# Nanobody changes against a Stenotrophomonas Sel1 repeat-containing protein

Target sequence: MNLPTQMTTVFERLLNDGQITAALEHIRAHLDSDSGEAVFLAAHLSISGETSEVFEEHSIRQLRAAAAKSYAPAILQLGMRYLFGDSVEIDVARAATCFKSAAEAGYPPAMYEYGLALLHGKGVKQARTEARAWIRRAAEGGDETAQEFVLAYGLMHAGD

Starting nanobody: QVQLVESGGGLVQAGGSLRLSCAASGYTGIIMGNGWYRQAPGKERELVAGIRSSSGSTYYADSVKGRFTISRDNAKNTVYLQMNSLKPEDTAVYYCAAKSLLQPNKRYWGQGTQVTVSS

Predicted starting complex, target first:
Amino acid sequence: MNLPTQMTTVFERLLNDGQITAALEHIRAHLDSDSGEAVFLAAHLSISGETSEVFEEHSIRQLRAAAAKSYAPAILQLGMRYLFGDSVEIDVARAATCFKSAAEAGYPPAMYEYGLALLHGKGVKQARTEARAWIRRAAEGGDETAQEFVLAYGLMHAGD
Amino acid sequence: QVQLVESGGGLVQAGGSLRLSCAASGYTGIIMGNGWYRQAPGKERELVAGIRSSSGSTYYADSVKGRFTISRDNAKNTVYLQMNSLKPEDTAVYYCAAKSLLQPNKRYWGQGTQVTVSS
């Protein structure tokens, strides 16, 4: 499975309710089966007594593991880390490759990020027509940022 | 769910300043970034300013560059919009939004705060 399921929805709800132990229990059986989604969710839990440096080392390792299982949200987040240098050296070309891979897997937030990379030529050759197509697909797929981009872009060009 | 509470809206004369605040509650370790949006009467909601959690990178709409500043206080889980040199066209309802790292295709929204700039 390379896209989020109800596991993610329930996990986030439990975290928002302050139920960290219940959130971990919710994914535990899927961690035992090495699910990419479960590994990705676990990457966001800090362990009691852990320094932020130790947490970041574990988190990036789990993100890489989930991405290796083709879990698109993990691939996207890894790409964002390469784009901004979060616990890795900045590598805009690798960021764009990650965005493309997650976008091709059908993940609307990644379609938006890949579209932006193409629009601005960041880590990939600028391709404005392709960029707009990816952003439209992200919007059709339910990405709210992409939906607002399409409306704003359309309004800016409506008088052309 | 993550809850966002805005404050700081009000009435102000043109040329004046306001500072909007957006306090987040819930498990904030999964917040990817925050944005301020506004919706003026008869217009569509537009992104005004954004800030990414990890890098602190910011975005500003052209209409507010140089006048508005977005910032974040990590200790308080609060994002601010400092609005200077206000103009009547800045009159709108201002909304805070946040994106989750886990479900970034959707956003959490605050209730909105009214900003009115009189001439």

The site on this Sel1 repeat-containing protein ran from helical residues Glu12, Leu15 and His44, past Phe84, to acidic Asp143, Glu144 and Glu148. Nanobody numbering is sequential along the chain, and every change was the binder's. All structures and binding outcomes here were computed rather than measured. Each mutant was compared with the baseline, the best design so far.

## Tyr27Gln/Leu101Val/Arg107Asn

Tyr27 (CDR1) lay against target Leu15 and Ile20. In CDR3, Leu101 touched target His44, and Arg107 formed salt bridges with target Glu144 and Glu148. Upon these changes, the complex was predicted to form far less readily. No reliable pose emerged, leaving the cause unclear.

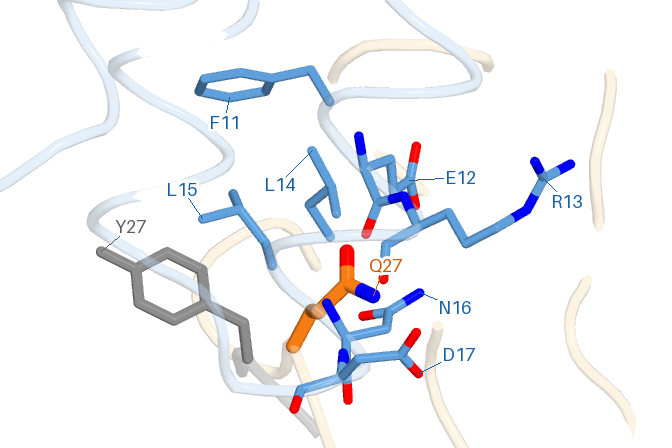
Tyr27Gln near target Leu15 and Asn16, overlaid on the baseline pose, with the old side chain gray, the new orange and the target blue. Here and below, any dashes link polar atoms that lie close in one sampled model; only those that persist from model to model count as bonds in the text.

## Ser54Thr/Lys99Arg/Tyr108Leu

Ser54 (CDR2) grazed target Asp86, while Lys99 and Tyr108 (CDR3) hydrogen-bonded to target Thr145 and Glu12, respectively. In the prediction, this mutant engaged the target much less strongly than the baseline. Its placement was uncertain, though disrupted hydrogen bonds may have contributed.

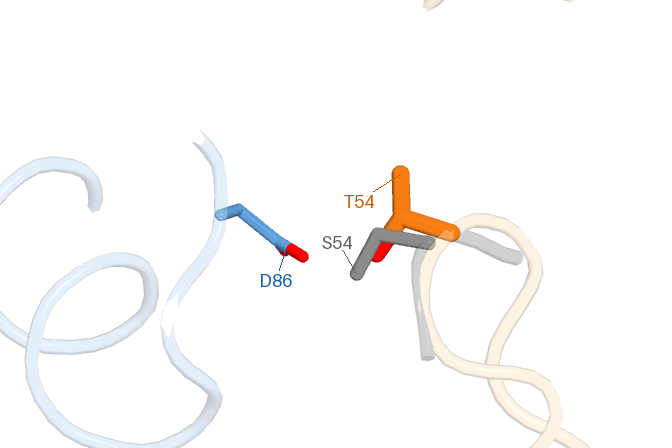
Ser54Thr beside target Asp86, overlaid on the baseline pose.

## Gly26Glu/Ser100Leu/Asn105Tyr

Gly26 had no steady contact. Ser100 hydrogen-bonded to target Glu12, and Asn105 sat against target Pro109 and Asp143, bonding backbone to backbone with Glu144. With these changes, predicted affinity fell sharply. No dependable pose resulted. Leucine's side chain cannot hydrogen-bond, and tyrosine may have been too bulky.

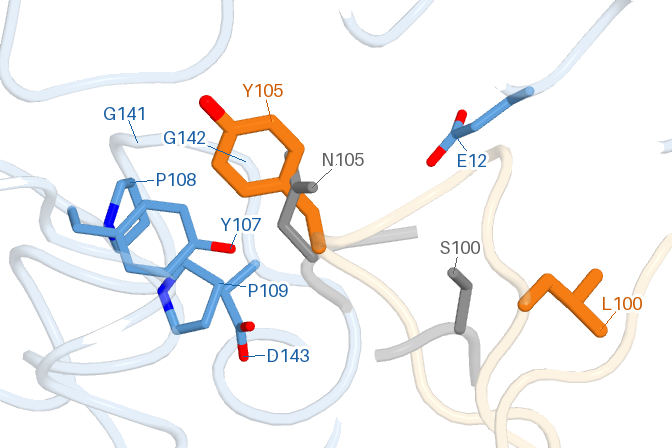
Asn105Tyr and Ser100Leu with target Glu12, Pro109 and Asp143.

## Arg107Leu

Besides its two salt bridges, Arg107 packed against target Glu144 and hydrogen-bonded to its backbone. On this prediction, leucine made binding much stronger, and the mutant became the baseline.

Leu107 gave up the salt bridges but kept packing and a backbone hydrogen bond at target Glu144. Binder Arg45 now paired with target Glu148, and CDR2 gained contacts with target Met80 and Phe84, although Tyr27 lost its bond to the target's His44 backbone. Leucine probably suited the nonpolar stem of Glu144 while freeing Glu148 for another partner.

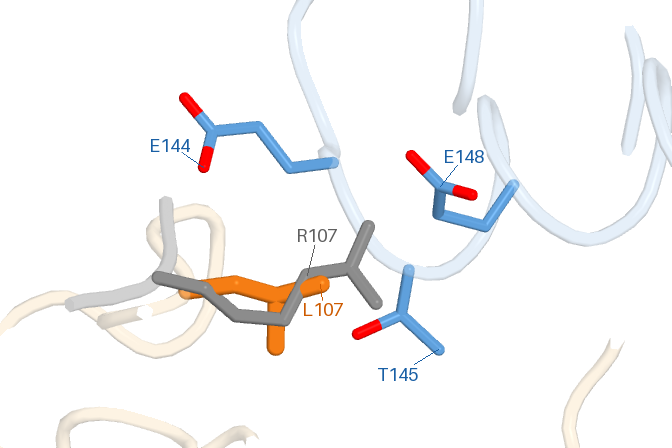
Arg107Leu beside target Glu144, Thr145 and Glu148.

## Tyr27Leu/Asn105Tyr/Tyr108Ser

Tyr27 touched target Leu15 and Asn16, Asn105 rested on target Pro109 and Asp143, and Tyr108 now hydrogen-bonded to target Asn16. The changes rendered the binder far less potent at binding in the model. Tyr105 again featured in a mutant without a credible pose, suggesting crowding without isolating it.

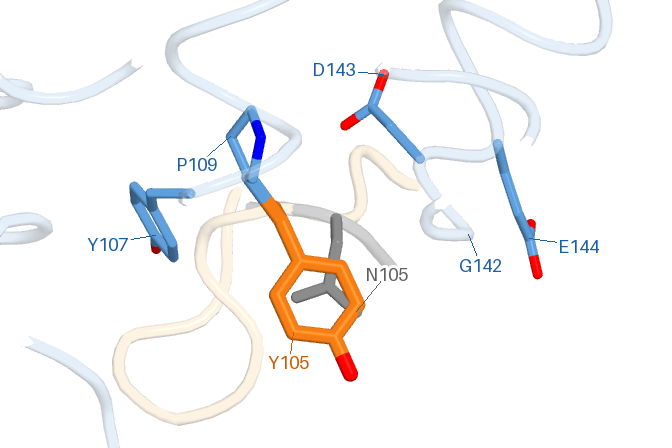
Asn105Tyr near target Pro109, Asp143 and Glu144.

## Gln103Leu/Asn105Asp/Lys106Thr

Gln103 hydrogen-bonded to target Thr9 and Glu12, Asn105 lay along target Asp143 and Glu144, and Lys106 brushed that glutamate. The complex was predicted to form about as readily as before, and the baseline stayed.

Leu103 traded hydrogen bonds for packing against target Pro4 and Thr8. Asp105 kept asparagine's contacts despite acidic neighbours, suggesting that size mattered more than charge there. Thr106 remained peripheral.

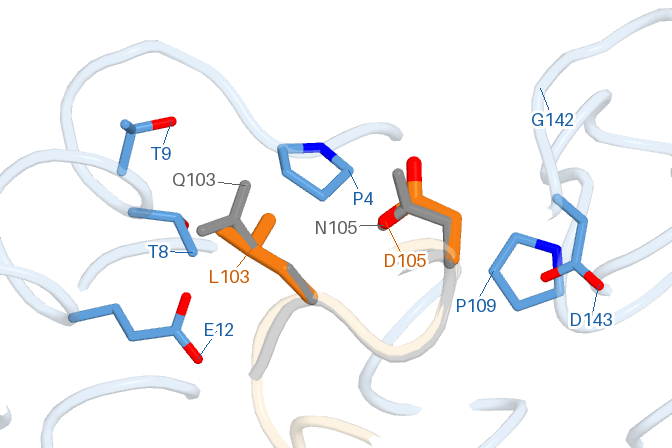
Asn105Asp and Gln103Leu with target Pro4, Thr8, Pro109 and Asp143.

## Ser100Tyr/Gln103Asn/Pro104Trp

Ser100 and Gln103 both hydrogen-bonded to target Glu12, and Pro104 nestled against target Tyr107 and Pro109. This mutant was expected to engage the target far less strongly. It could not be placed reliably; two large rings may have overfilled the space around CDR3.

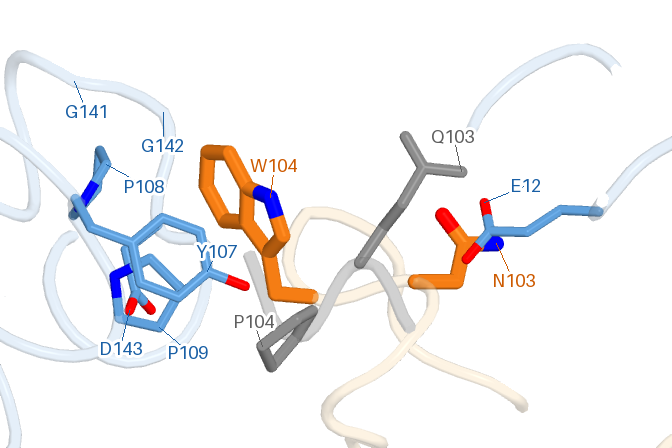
Pro104Trp and Gln103Asn with target Glu12, Tyr107 and Pro109.

## Ser55Thr/Pro104Thr/Tyr108Leu

Ser55 touched target Phe84, Pro104 met target Tyr107 and Pro109, and Tyr108 bonded to target Asn16. Computed affinity dropped steeply. No trustworthy pose explained this, though losing proline may have loosened CDR3.

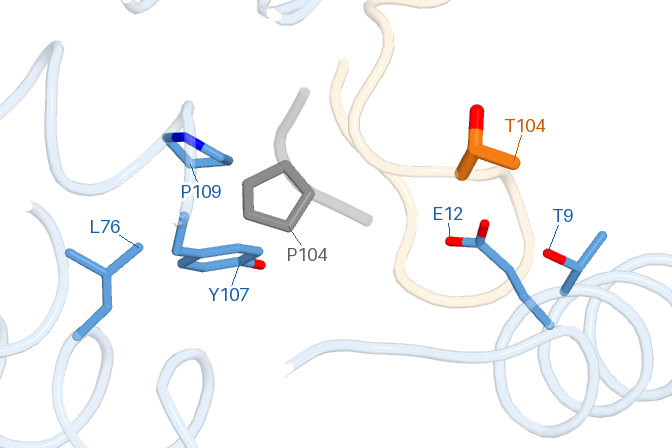
Pro104Thr near target Tyr107 and Pro109, overlaid on the baseline pose.

## Leu101Lys/Asn105Phe/Leu107Tyr

Leu101 touched target His44 and bonded through its backbone to target Gln77, while Asn105 and Leu107 held target Glu144. These changes were predicted to make binding much weaker. The pose was unresolved, as with the earlier aromatics at 105, but lysine or tyrosine could also have been responsible.

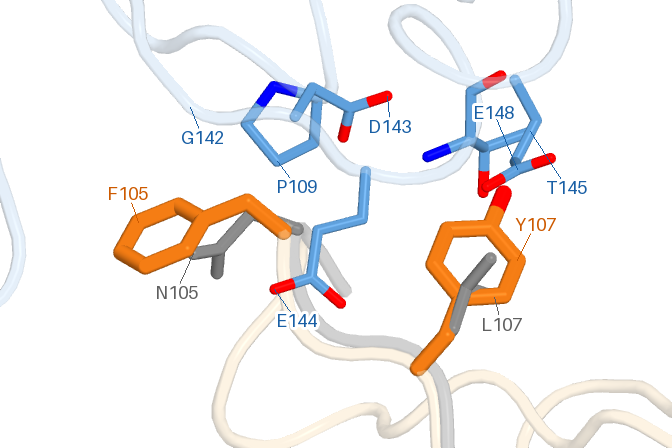
Asn105Phe and Leu107Tyr near target Asp143, Glu144 and Glu148, overlaid on the baseline pose.

## Arg52Trp/Asn105Ser/Tyr108Thr

Arg52 lay on target Met80 and Phe84 and formed a salt bridge with Glu113. Asn105 packed against target Pro109 and Asp143, and Tyr108 bonded to target Asn16. The changes rendered the binder more potent in predicted binding and were carried forward.

Trp52 kept the packing without the salt bridge, its ring plausibly suiting that hydrophobic patch. Ser105 retained the backbone bond to target Glu144 and added a hydrogen bond to Asp143. Thr108 made no steady contact, and Leu101 lost its bond to target Gln77. No single change could be credited.

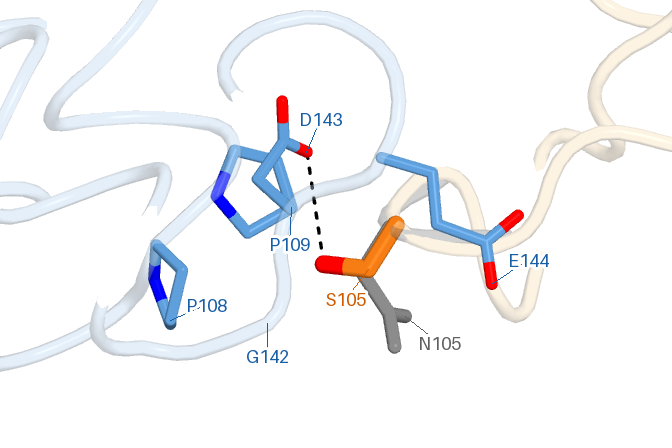
Asn105Ser beside target Pro109, Asp143 and Glu144.

## Gly29Arg/Ile30Leu/Leu101Val

Gly29 had no steady partner, Ile30 touched target Glu12 and Leu15, and Leu101 touched target His44 and Gln77. The modelled complex formed more readily, making this the baseline.

Arg29 reached target Phe55, Leu30 added target His44, and Val101 kept leucine's contacts. Tyr27 gained hydrogen bonds to target Asn16 and the His44 backbone, while Ser105 left target Pro109. A better-seated CDR1 was the likely reason, although the changes were not separated.

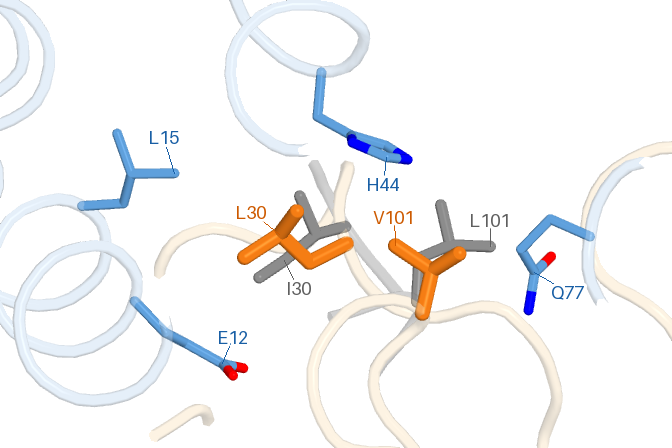
Ile30Leu and Leu101Val with target Glu12, Leu15, His44 and Gln77.

## Tyr27Lys/Ser100Asn/Ser105Ala

Tyr27 packed against target Leu15, Asn16 and Ile20, while Ser100 and Ser105 hydrogen-bonded to target Glu12 and Asp143, respectively. This mutant was predicted to engage the target far less strongly.

The pose shifted, and Lys27 only skimmed target Leu15 and Ile20. Asn100 kept its bond, but Ala105 lacked a hydroxyl for target Asp143. Losing the ring and that hydroxyl probably outweighed a new salt bridge from Arg29 to target Glu56.

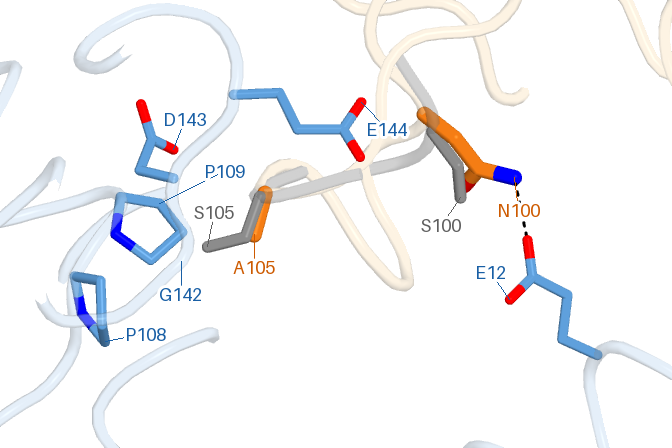
Ser105Ala and Ser100Asn with target Glu12, Pro109 and Asp143.

## Gly26Ser/Pro104Ala/Lys106Glu

Gly26 and Lys106 lightly touched target Asn16 and Glu144, respectively, and Pro104 packed against target Tyr107 and Pro109. Predicted affinity fell greatly.

Ala104 lost target Tyr107, Ser26 made no steady contact, and binder Tyr27 left target Asn16 and Ile20. Glu106 stayed marginal, though its charge may have been unfavorable beside target Glu144.

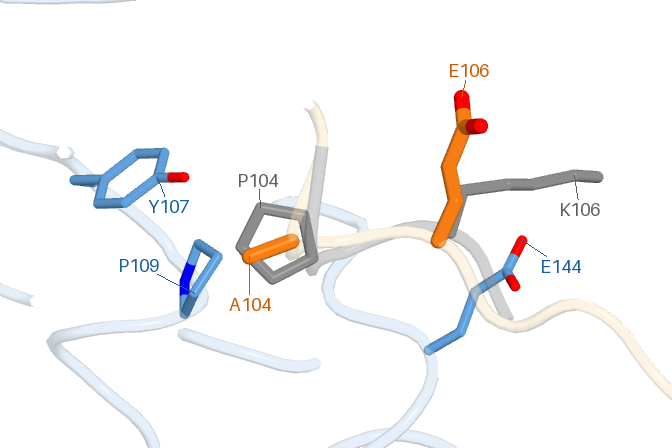
Pro104Ala and Lys106Glu with target Tyr107, Pro109 and Glu144.

## Ser54Val/Ser105Pro/Leu107Ser

Ser54 hydrogen-bonded to target Asp86, Ser105 to target Asp143 and Glu144, and Leu107 both bonded to and packed against Glu144. On this prediction, binding became far weaker.

Val54 merely packed against target Asp86, Pro105 touched only target Pro109, and Ser107 scarcely reached target Glu144. Proline has no backbone NH or hydroxyl to donate, and the hydrogen bonds lost at all three positions probably contributed.

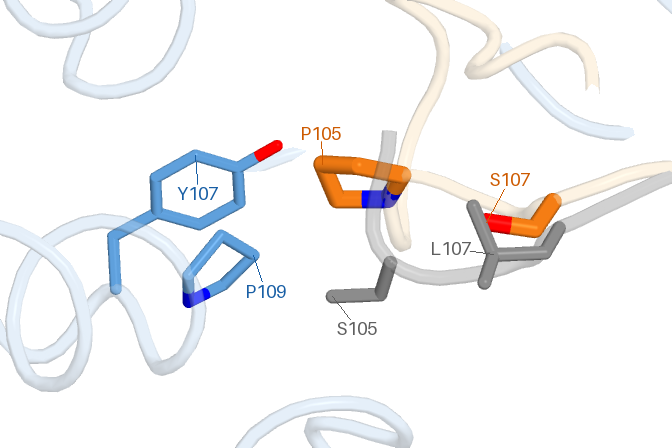
Ser105Pro and Leu107Ser with target Tyr107 and Pro109, the old binder overlaid on the new pose.

## Arg29Phe/Gln103Gly/Leu107Lys

Arg29 rested on target Phe55, Gln103 touched target Thr8 and bonded to Glu12, and Leu107 held target Glu144. The changes left the modelled binder much less potent at binding.

In a shifted pose, Phe29 only grazed target Leu15, Gly103 had no steady contact, and Lys107 bonded to target Thr145 instead. As with arginine, a positive charge at 107 seemed a poor substitute for leucine's packing, although it was not isolated here.

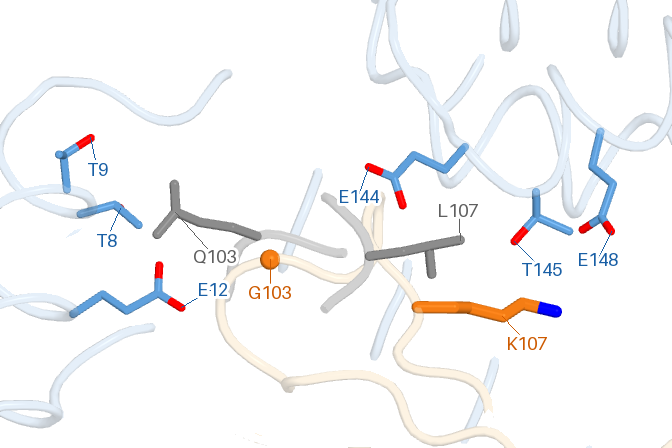
Leu107Lys and Gln103Gly with target Thr8, Glu12, Glu144 and Thr145.

## Tyr27Gly

Tyr27 covered target Leu15, Asn16 and Ile20 and hydrogen-bonded to Asn16 and the His44 backbone. With glycine, the complex was predicted to form less readily.

Gly27 only brushed target Asn16, and binder Arg29, Leu30 and Ser55 each lost a contact. This lone change suggested that tyrosine also steadied the surrounding interface.

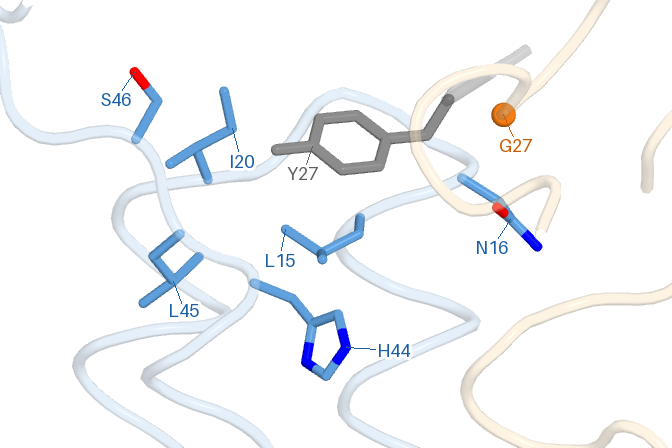
Tyr27Gly beside target Leu15, Asn16, Ile20 and His44.

## Trp52Met/Ser100Asn/Pro104Trp

Trp52 lay on target Met80 and Phe84, Ser100 bonded to target Glu12, and Pro104 met target Tyr107 and Pro109. This mutant engaged the target less strongly in the prediction.

Met52 and Asn100 kept those contacts, and Trp104 added target Leu76, Gln77 and Met80, so tryptophan could fit here. However, Tyr27 left target Asn16 and Leu30 left target Glu12, suggesting that the extra packing came at CDR1's expense.

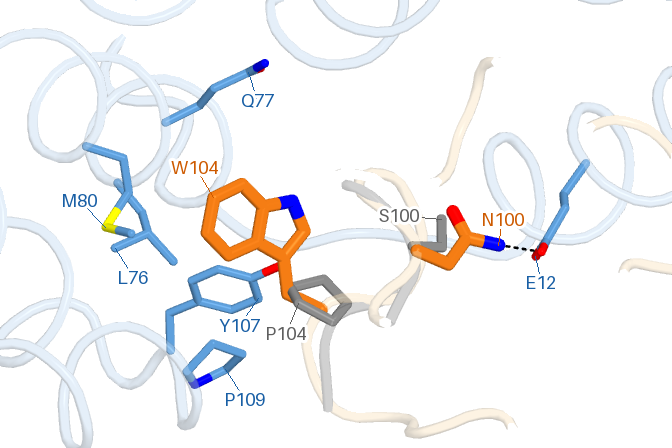
Pro104Trp and Ser100Asn with target Glu12, Gln77, Met80 and Tyr107.

## The best design and what the target favored

The best design combined Gly29Arg/Ile30Leu/Arg52Trp/Leu101Val/Asn105Ser/Arg107Leu/Tyr108Thr. Its interface was confidently modelled, and its predicted binding was far stronger than the starting nanobody's.

Final sequence: QVQLVESGGGLVQAGGSLRLSCAASGYTRLIMGNGWYRQAPGKERELVAGIWSSSGSTYYADSVKGRFTISRDNAKNTVYLQMNSLKPEDTAVYYCAAKSVLQPSKLTWGQGTQVTVSS

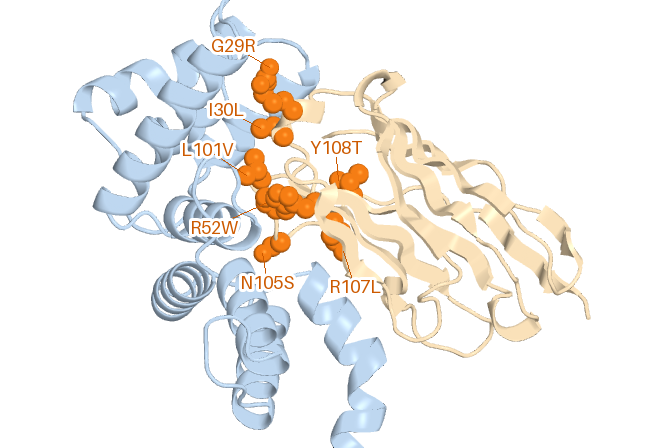
The final complex, with the target pale blue, the binder pale orange and changed side chains as orange spheres.

Single changes gave the clearest evidence: the predictions favored tyrosine at binder position 27, over target Leu15 and Ile20, and leucine at 107, against target Glu144.

Combined changes pointed more tentatively to Arg29 on target Phe55, aliphatic residues at 30 and 101 around target His44, and Trp52 on target Met80 and Phe84. The predictions also favored serines at 54, 100 and 105, bonding to target Asp86, Glu12 and Asp143, and Pro104 against target Tyr107. Leu102, never changed, sat among target Phe11, Phe40, Leu41 and His44.

They argued against replacing Tyr27 or Pro104, against bulky hydrophobic residues at 100, and against aromatics or proline at 105. Despite the acidic surface nearby, they did not favor a positive charge at 107.